User: Which surface does this minibinder cover on its target, a putative nucleic acid-binding protein from Coriobacteriia?

Target sequence: MVVMDCSAVIEMCRNTQKGRALRQLLLEGEQVMAPDLLKIELRNVVWKYRRAGHLSEKEASLWIQTALGVVDSFVPSDVNIDEAYAEAVLREHPVYDMLYATLARRHACCLFTLDKRLVTVCQEMGVNCIEEVAL

Starting binder: MSEAELDLEFMKAFLKIIKLLNEYKEVNANMREAREVRFEFMDAMFEEVSKIKSVEDLENGIRELEKMIEEIEEAIREVRQ

Predicted structure:
Amino acid sequence: MVVMDCSAVIEMCRNTQKGRALRQLLLEGEQVMAPDLLKIELRNVVWKYRRAGHLSEKEASLWIQTALGVVDSFVPSDVNIDEAYAEAVLREHPVYDMLYATLARRHACCLFTLDKRLVTVCQEMGVNCIEEVAL
Amino acid sequence: MSEAELDLEFMKAFLKIIKLLNEYKEVNANMREAREVRFEFMDAMFEEVSKIKSVEDLENGIRELEKMIEEIEEAIREVRQ
């Protein structure tokens, strides 16, 4: 099992060398989990790209559905939001990121992210990250 | 058919492909295969969307998506057998 954040899911959907390398990790049968916050973050990212003129409506719809399809299970924020808040205070890191990190810790699984600051914080928390360099 | 009606038909076909790919994932015990198929069709759909510049392209895109629907439906039937 692996937890993925929005950055990892988006990159995996790209038909690029990096995206295809990330897909290989999933082809080994790992279950993908994410906080339900991902549904909101994804739409916000796509909305920004569309507003900037980078995506058509069809492309935006395709990105949303492709990215959502990577995740096998979404976890309600209520499950770990208090733990995420406590970690955000302790480590002076955004609560949004801590939702992903504490979820991975609860399940003793890796966090898949392209955000280097989050990787650093996860190491402090004892959360293993899958790094883009290893792929 | 008007361009707006064709856009709606395209989106219906697209969403049906998503639904069928989700069904294929549910019925196929081979998770690796199910994920490979999903990425293959998603990449093919991205390619079809990138081609659309005219009403004729949109009509052609719909036909291509309908072919994908048939392919996924057949794959589902084969797994359920």

Advisor: It covers a mostly helical face. The target's L62 and T66 lie in the middle, with K58 and E59 at one end and R23, L27, E28 and D72 toward the other. The binder lays two helices across this face. All structures here are models, and each effect on binding is a computed judgment of the modelled interface, with nothing measured. The best design so far serves as the parent for each round.

User: What do F14Y and R32H do in the first round?

Advisor: The binder's F14 rests on the target's S61, L62 and Q65, while R32 touches L27 and forms a salt bridge with E28. The variant comes out behind in the prediction and is dropped. Y14 hydrogen-bonds to T66, but H32 lacks the salt bridge, and the binder's M45 and F46 leave L62. Either loss could matter.

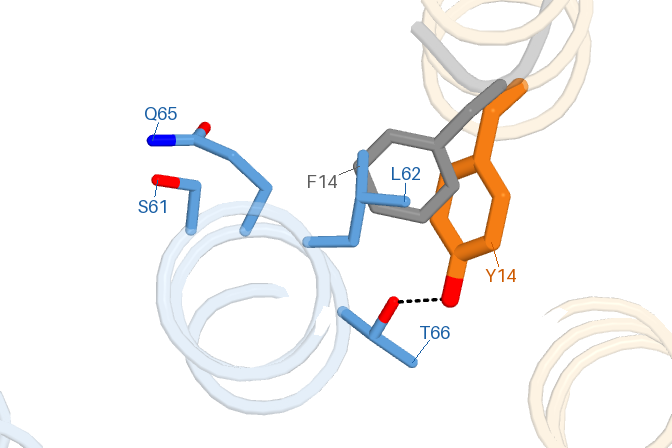
F14Y beside the target's S61, L62, Q65 and T66, with the old side chain gray, the new one orange and target residues blue. Dashes in these pictures mark polar contacts in a single prediction; some don't hold up in repeat predictions, and the text doesn't count them.

User: What about F39W?

Advisor: F39, on the second helix, lies against the target's M12 and R23. Predicted binding is improved, and this becomes the parent. Tryptophan keeps both contacts and adds C13, T66 and V70, so its larger ring probably fills a partly nonpolar hollow more completely.

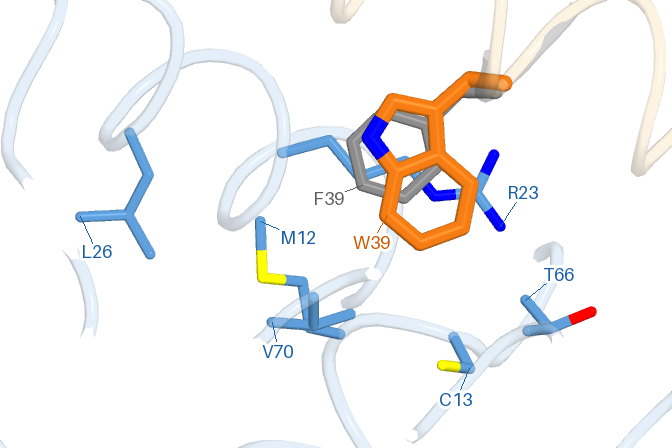
F39W among the target's M12, C13, R23, T66 and V70.

User: And R38F with V49I?

Advisor: R38 hydrogen-bonds to the backbone of the target's Q65 and touches G69; V49 meets K58 and L62. The pair outperforms the parent in silico and is kept. F38 lies on T66 and G69, where glycine's lack of a side chain may welcome a flat ring. I49 keeps valine's partners, and the binder's K25 gains a hydrogen bond to the G69 backbone. Neither change can be credited separately.

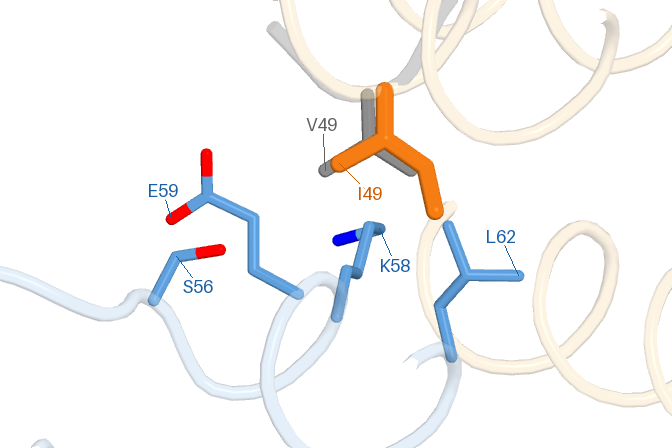
V49I near the target's K58, E59 and L62.

User: How do K25T and D43K fare?

Advisor: Besides that hydrogen bond, K25 has a salt bridge to the target's D72, and D43 has one to R23. The variant falls far behind in the prediction and is discarded. It has no reliably modelled position on the target. Plausibly, threonine cannot replace lysine's reach and charge, while K43 repels R23.

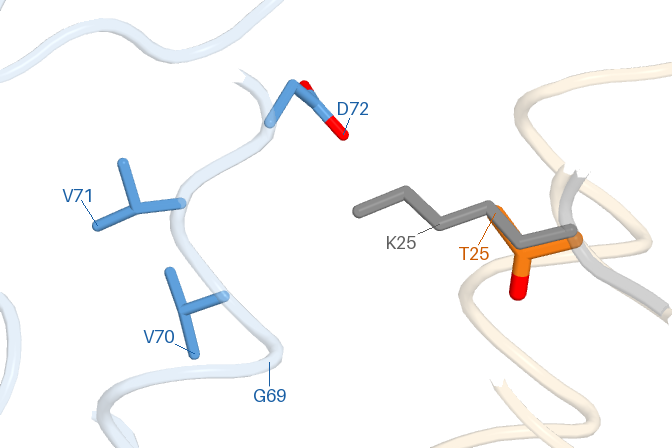
K25T near the target's G69 and D72, with the variant laid onto the earlier design's pose.

User: What happens with I18F?

Advisor: I18, on the first helix, touches only the target's Q65. The change is predicted to be helpful and carries forward. F18 spans L62, Q65 and T66, while the binder's L15 gains Q65 and F46 gains E59. The ring likely covers more of the central helix than isoleucine can.

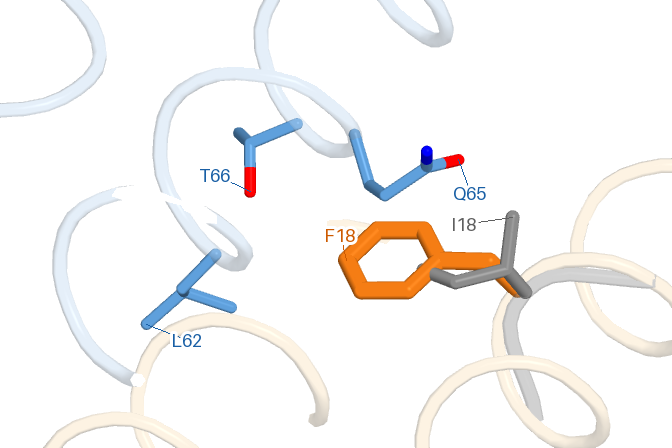
I18F against the target's L62, Q65 and T66.

User: What do R35I and M42Q do?

Advisor: R35 hydrogen-bonds to the backbone of the target's L26 and E30, touches L27 and pairs with D72. M42 sits on L62 and T66. Predicted binding is reduced, so the parent stays. I35 touches L26 and L27 but cannot make arginine's polar links, and Q42 retains only T66. The binder's R32 also loses its bridge to E28. The missing polar network is a plausible cause, though M42Q may contribute.

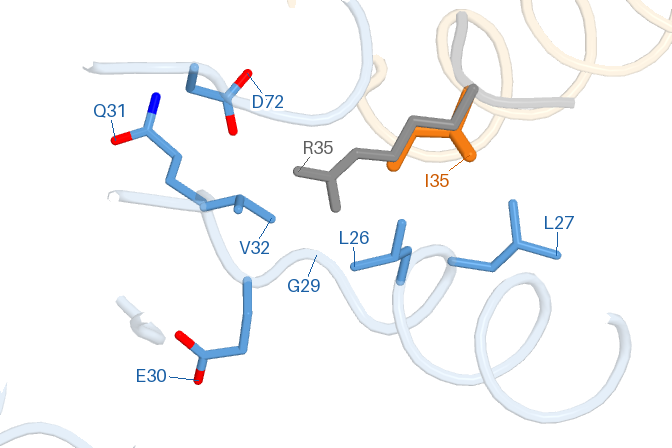
R35I beside the target's L26, L27, E30 and D72.

User: How about N22T and F38Y?

Advisor: N22 just grazes the target's G69, and F38 covers T66 and G69. This pair underperforms badly in silico and is set aside. T22 makes no lasting contact. Y38 keeps the ring's partners and adds a hydrogen bond to the T66 backbone, while the binder's M42 loses L62 and F46 loses E59. These small shifts hardly explain so large a drop.

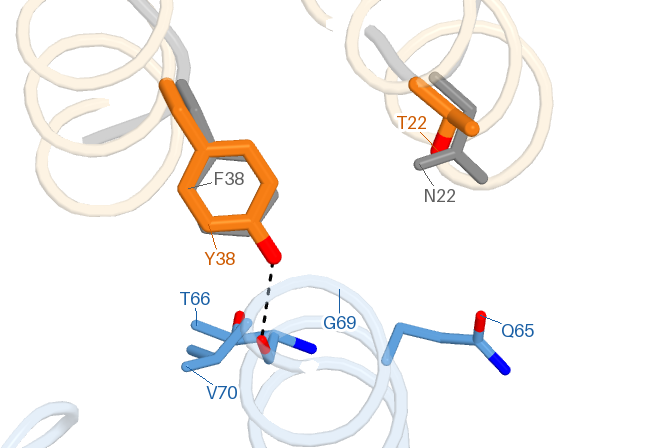
F38Y and N22T near the target's Q65, T66, G69 and V70.

User: And F18Q with F46I?

Advisor: F18 covers the target's L62, Q65 and T66, and F46 touches E59 and L62. Together the changes are predicted to be very harmful, and neither is kept. Q18 holds only Q65 and I46 only L62, while the binder's L15 leaves Q65. Thinner coverage of the central helix is the likely cost, consistent with the earlier gain from F18.

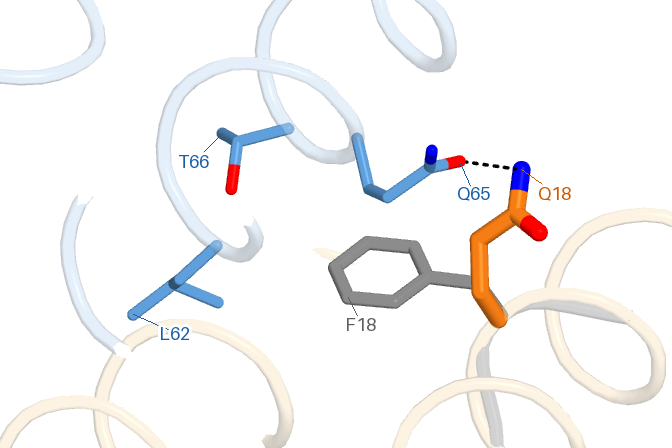
F18Q beside the target's L62, Q65 and T66.

User: What about F14M and F41Y?

Advisor: F14 lies on the target's S61, L62 and Q65, whereas F41 has no consistent contact. Predicted binding is essentially unchanged, and the parent stands. M14 keeps only L62, but the binder's M11 now meets K58 and S61, perhaps compensating. Y41 also stays clear of the target.

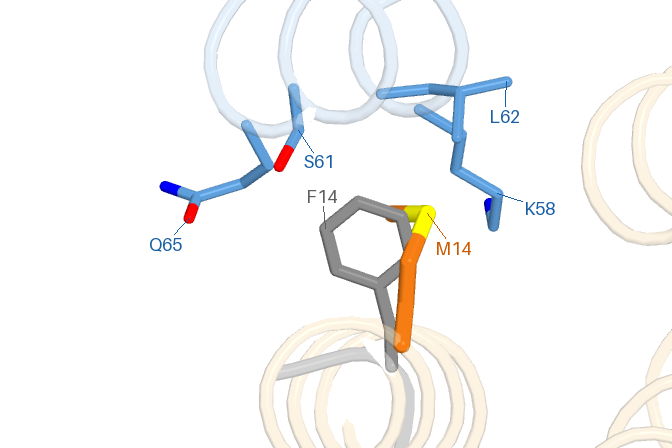
F14M near the target's K58, S61, L62 and Q65.

User: What does A13L do?

Advisor: The binder's A13 makes no regular contact with the target. The change is predicted to be harmless but no help, so it is not adopted. Leucine finds no partner either, presumably because this position lies outside the interface.

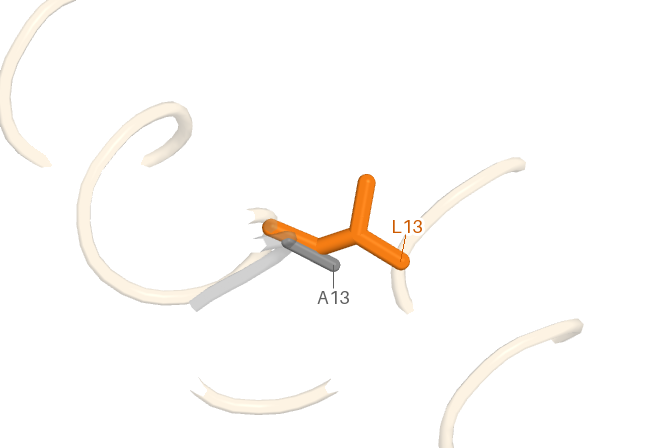
A13L, with no target residue close enough to be drawn.

User: How do M42G and D43E turn out?

Advisor: M42 rests on the target's L62 and T66, and D43 pairs with R23. The variant comes out behind in the prediction and is dropped. G42 scarcely reaches L62, and E43 loses the salt bridge despite keeping the charge. The binder's W39 also leaves M12. Glycine may open a gap and loosen the helix, while the longer glutamate may sit poorly for R23.

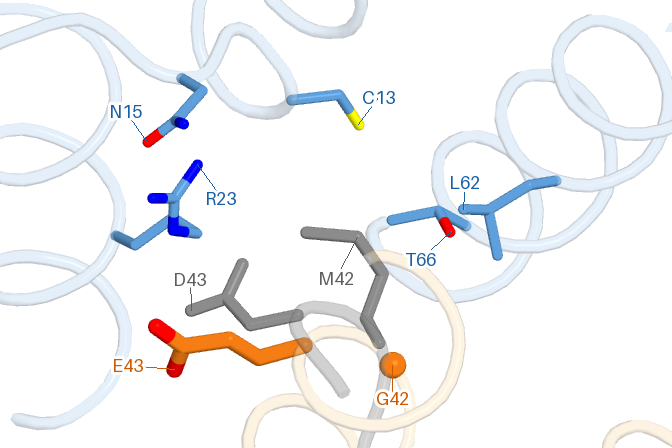
M42G and D43E near the target's R23, L62 and T66.

User: What about F10L with F46M?

Advisor: F10 leans on the target's K58, and F46 on E59 and L62. Predicted binding is sharply reduced, leaving the parent in place. L10 still touches K58 and M46 keeps L62, but E59 slips away, and the binder's I52 loses K58 and M42 loses L62. This end of the interface may loosen, though the blame cannot be divided.

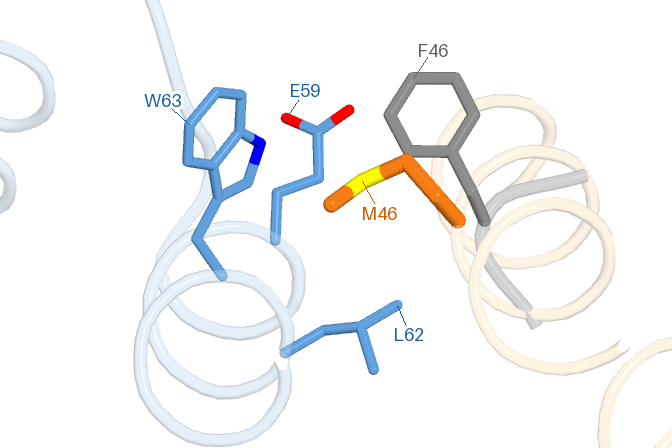
F46M beside the target's E59, L62 and W63.

User: And D7Y with E36Y?

Advisor: D7 forms a salt bridge with the target's K58, and E36 touches L27. The pair underperforms severely in silico and is rejected. The prediction finds no dependable binding arrangement, so new contacts cannot be read. Two bulky rings replacing acidic side chains might disturb both ends of the interface.

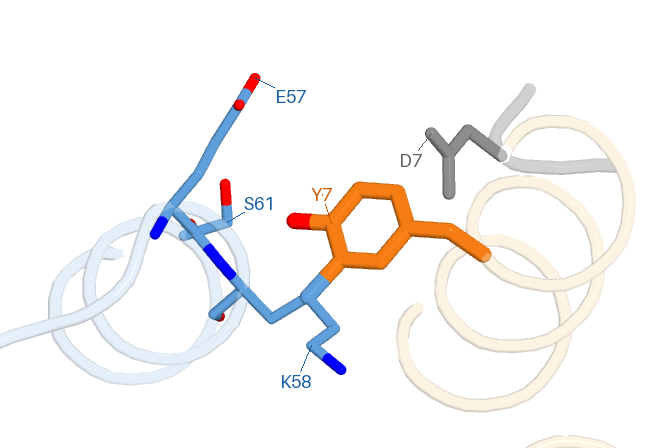
D7Y near the target's E57, K58 and S61.

User: What does D7N do by itself?

Advisor: It replaces the same aspartate that pairs with the target's K58. Predicted binding is about level, and the parent keeps D7. Asparagine hydrogen-bonds to K58, suggesting that a small polar partner is enough. Lost charge at this position alone therefore seems unlikely to explain the previous round.

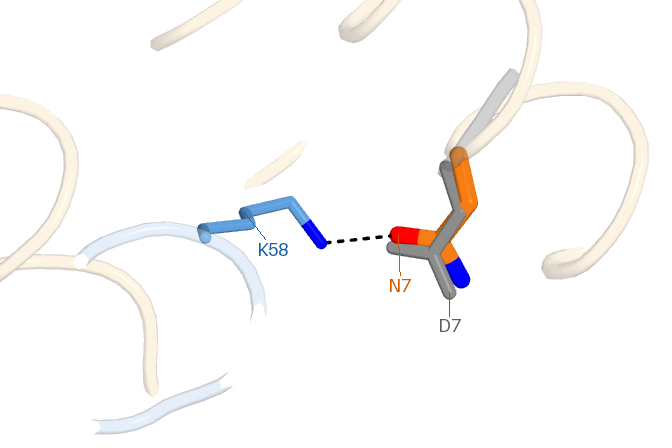
D7N beside the target's K58.

User: How do F10M and F14Y fare?

Advisor: F10 touches the target's K58, and F14 spans S61, L62 and Q65. The variant comes out far behind in the prediction and is discarded. M10 keeps K58, but Y14 now meets only S61, with a hydrogen bond, and the binder's I52 again loses K58. Both replacements of F10 share that loss, hinting that its ring organizes this end, although neither comes alone.

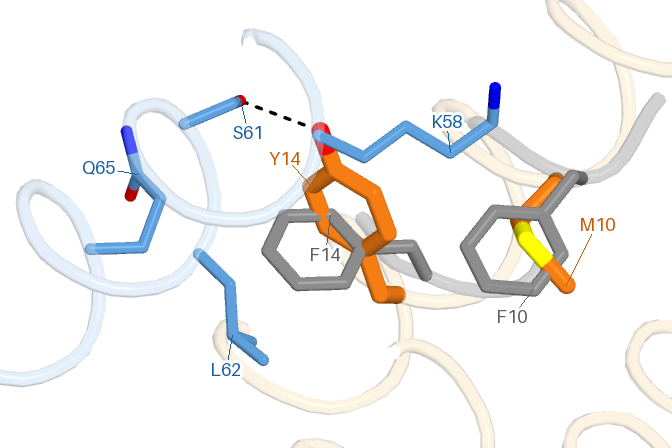
F14Y and F10M near the target's K58, S61, L62 and Q65.

User: What happens with F14M and F46Q?

Advisor: F14 again starts on the target's S61, L62 and Q65, and F46 on E59 and L62. This combination outperforms the parent in silico and replaces it. Q46 hydrogen-bonds to E59 while still touching L62. M14 keeps L62, and the binder's M11 gains K58 and S61. Since F14M with F41Y makes no predicted difference, glutamine's fit to this mixed acidic and nonpolar spot may be the advantage, but it is never tested alone.

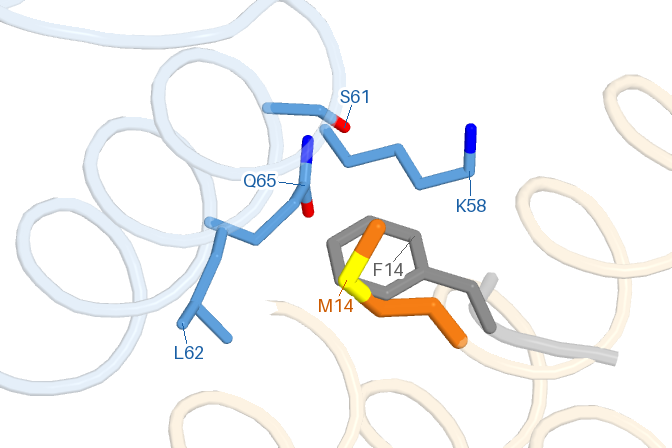
F14M among the target's K58, S61, L62 and Q65.

User: What about L8K and M42V?

Advisor: L8 has no stable target contact, while M42 now touches the target's C13, L62 and T66. Predicted binding is improved, and both changes carry forward. K8 stays off the target and V42 keeps only T66, while the binder's M14 gains S61 and M31 gains G29. The contacts give no clear explanation. Compact, nonpolar valine might let the helices settle better, or lysine might suit an exposed position.

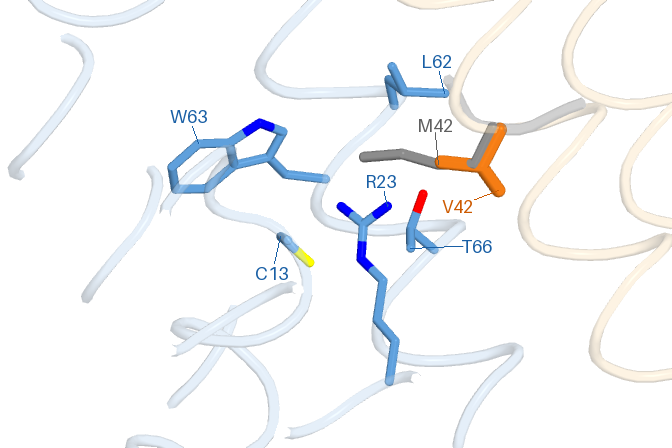
M42V near the target's C13, L62 and T66.

User: And R35F with Q46M?

Advisor: R35 bonds to the target's L26 and E30 backbone, pairs with D72 and touches L27 and G29. Q46 bonds to E59 and touches L62. The changes are predicted to be harmful, so the parent remains. F35 lies on R23, L26 and L27, and M46 on L62 alone. Nonpolar contact apparently fails to repay the polar links lost at the two positions.

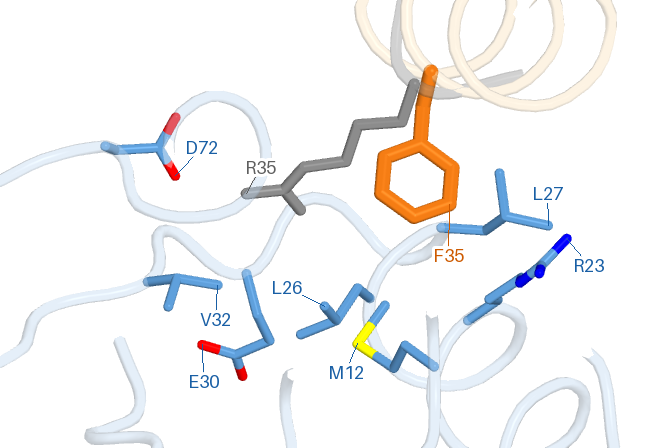
R35F among the target's R23, L26, L27, E30 and D72.

User: Which design is best overall?

Advisor: The parent from round 17, carrying L8K, F14M, I18F, R38F, F39W, M42V, F46Q and V49I. It comes out far ahead of the start in the prediction, with a confidently modelled interface.

Final binder: MSEAELDKEFMKAMLKIFKLLNEYKEVNANMREAREVFWEFVDAMQEEISKIKSVEDLENGIRELEKMIEEIEEAIREVRQ

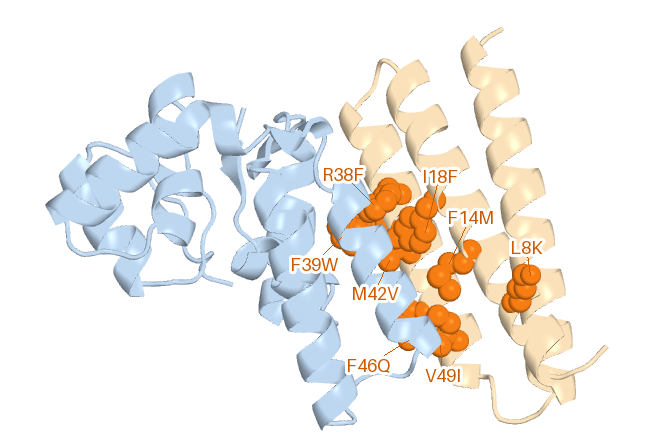
The final complex, with the target pale blue, the binder pale orange and side chains that differ from the start as orange spheres.

User: So what does this target want from a binder?

Advisor: The predictions favor large aromatic side chains in the middle. The clearest cases, each tested singly, are the binder's W39 against the target's M12, R23, T66 and V70, and F18 across L62, Q65 and T66. Evidence from paired changes supports F38 over G69, F10 and I49 by K58, and a compact V42 on T66, with methionine acceptable at binder position 14.

Around that core, they favor matched polar partners: the binder's R35 for the target's L26 and E30 backbone and D72, K25 for D72, D43 for R23, Q46 for E59, and aspartate or asparagine at position 7 for K58.

They disfavor variants that make binder position 35 nonpolar, replace F10, put glycine or glutamine at 42, or break the salt bridges of K25 and D43. Every variant placing tyrosine at the interface also falls behind in the prediction, even when it adds a hydrogen bond. All these warnings come from paired changes, so they are best treated as combinations to avoid.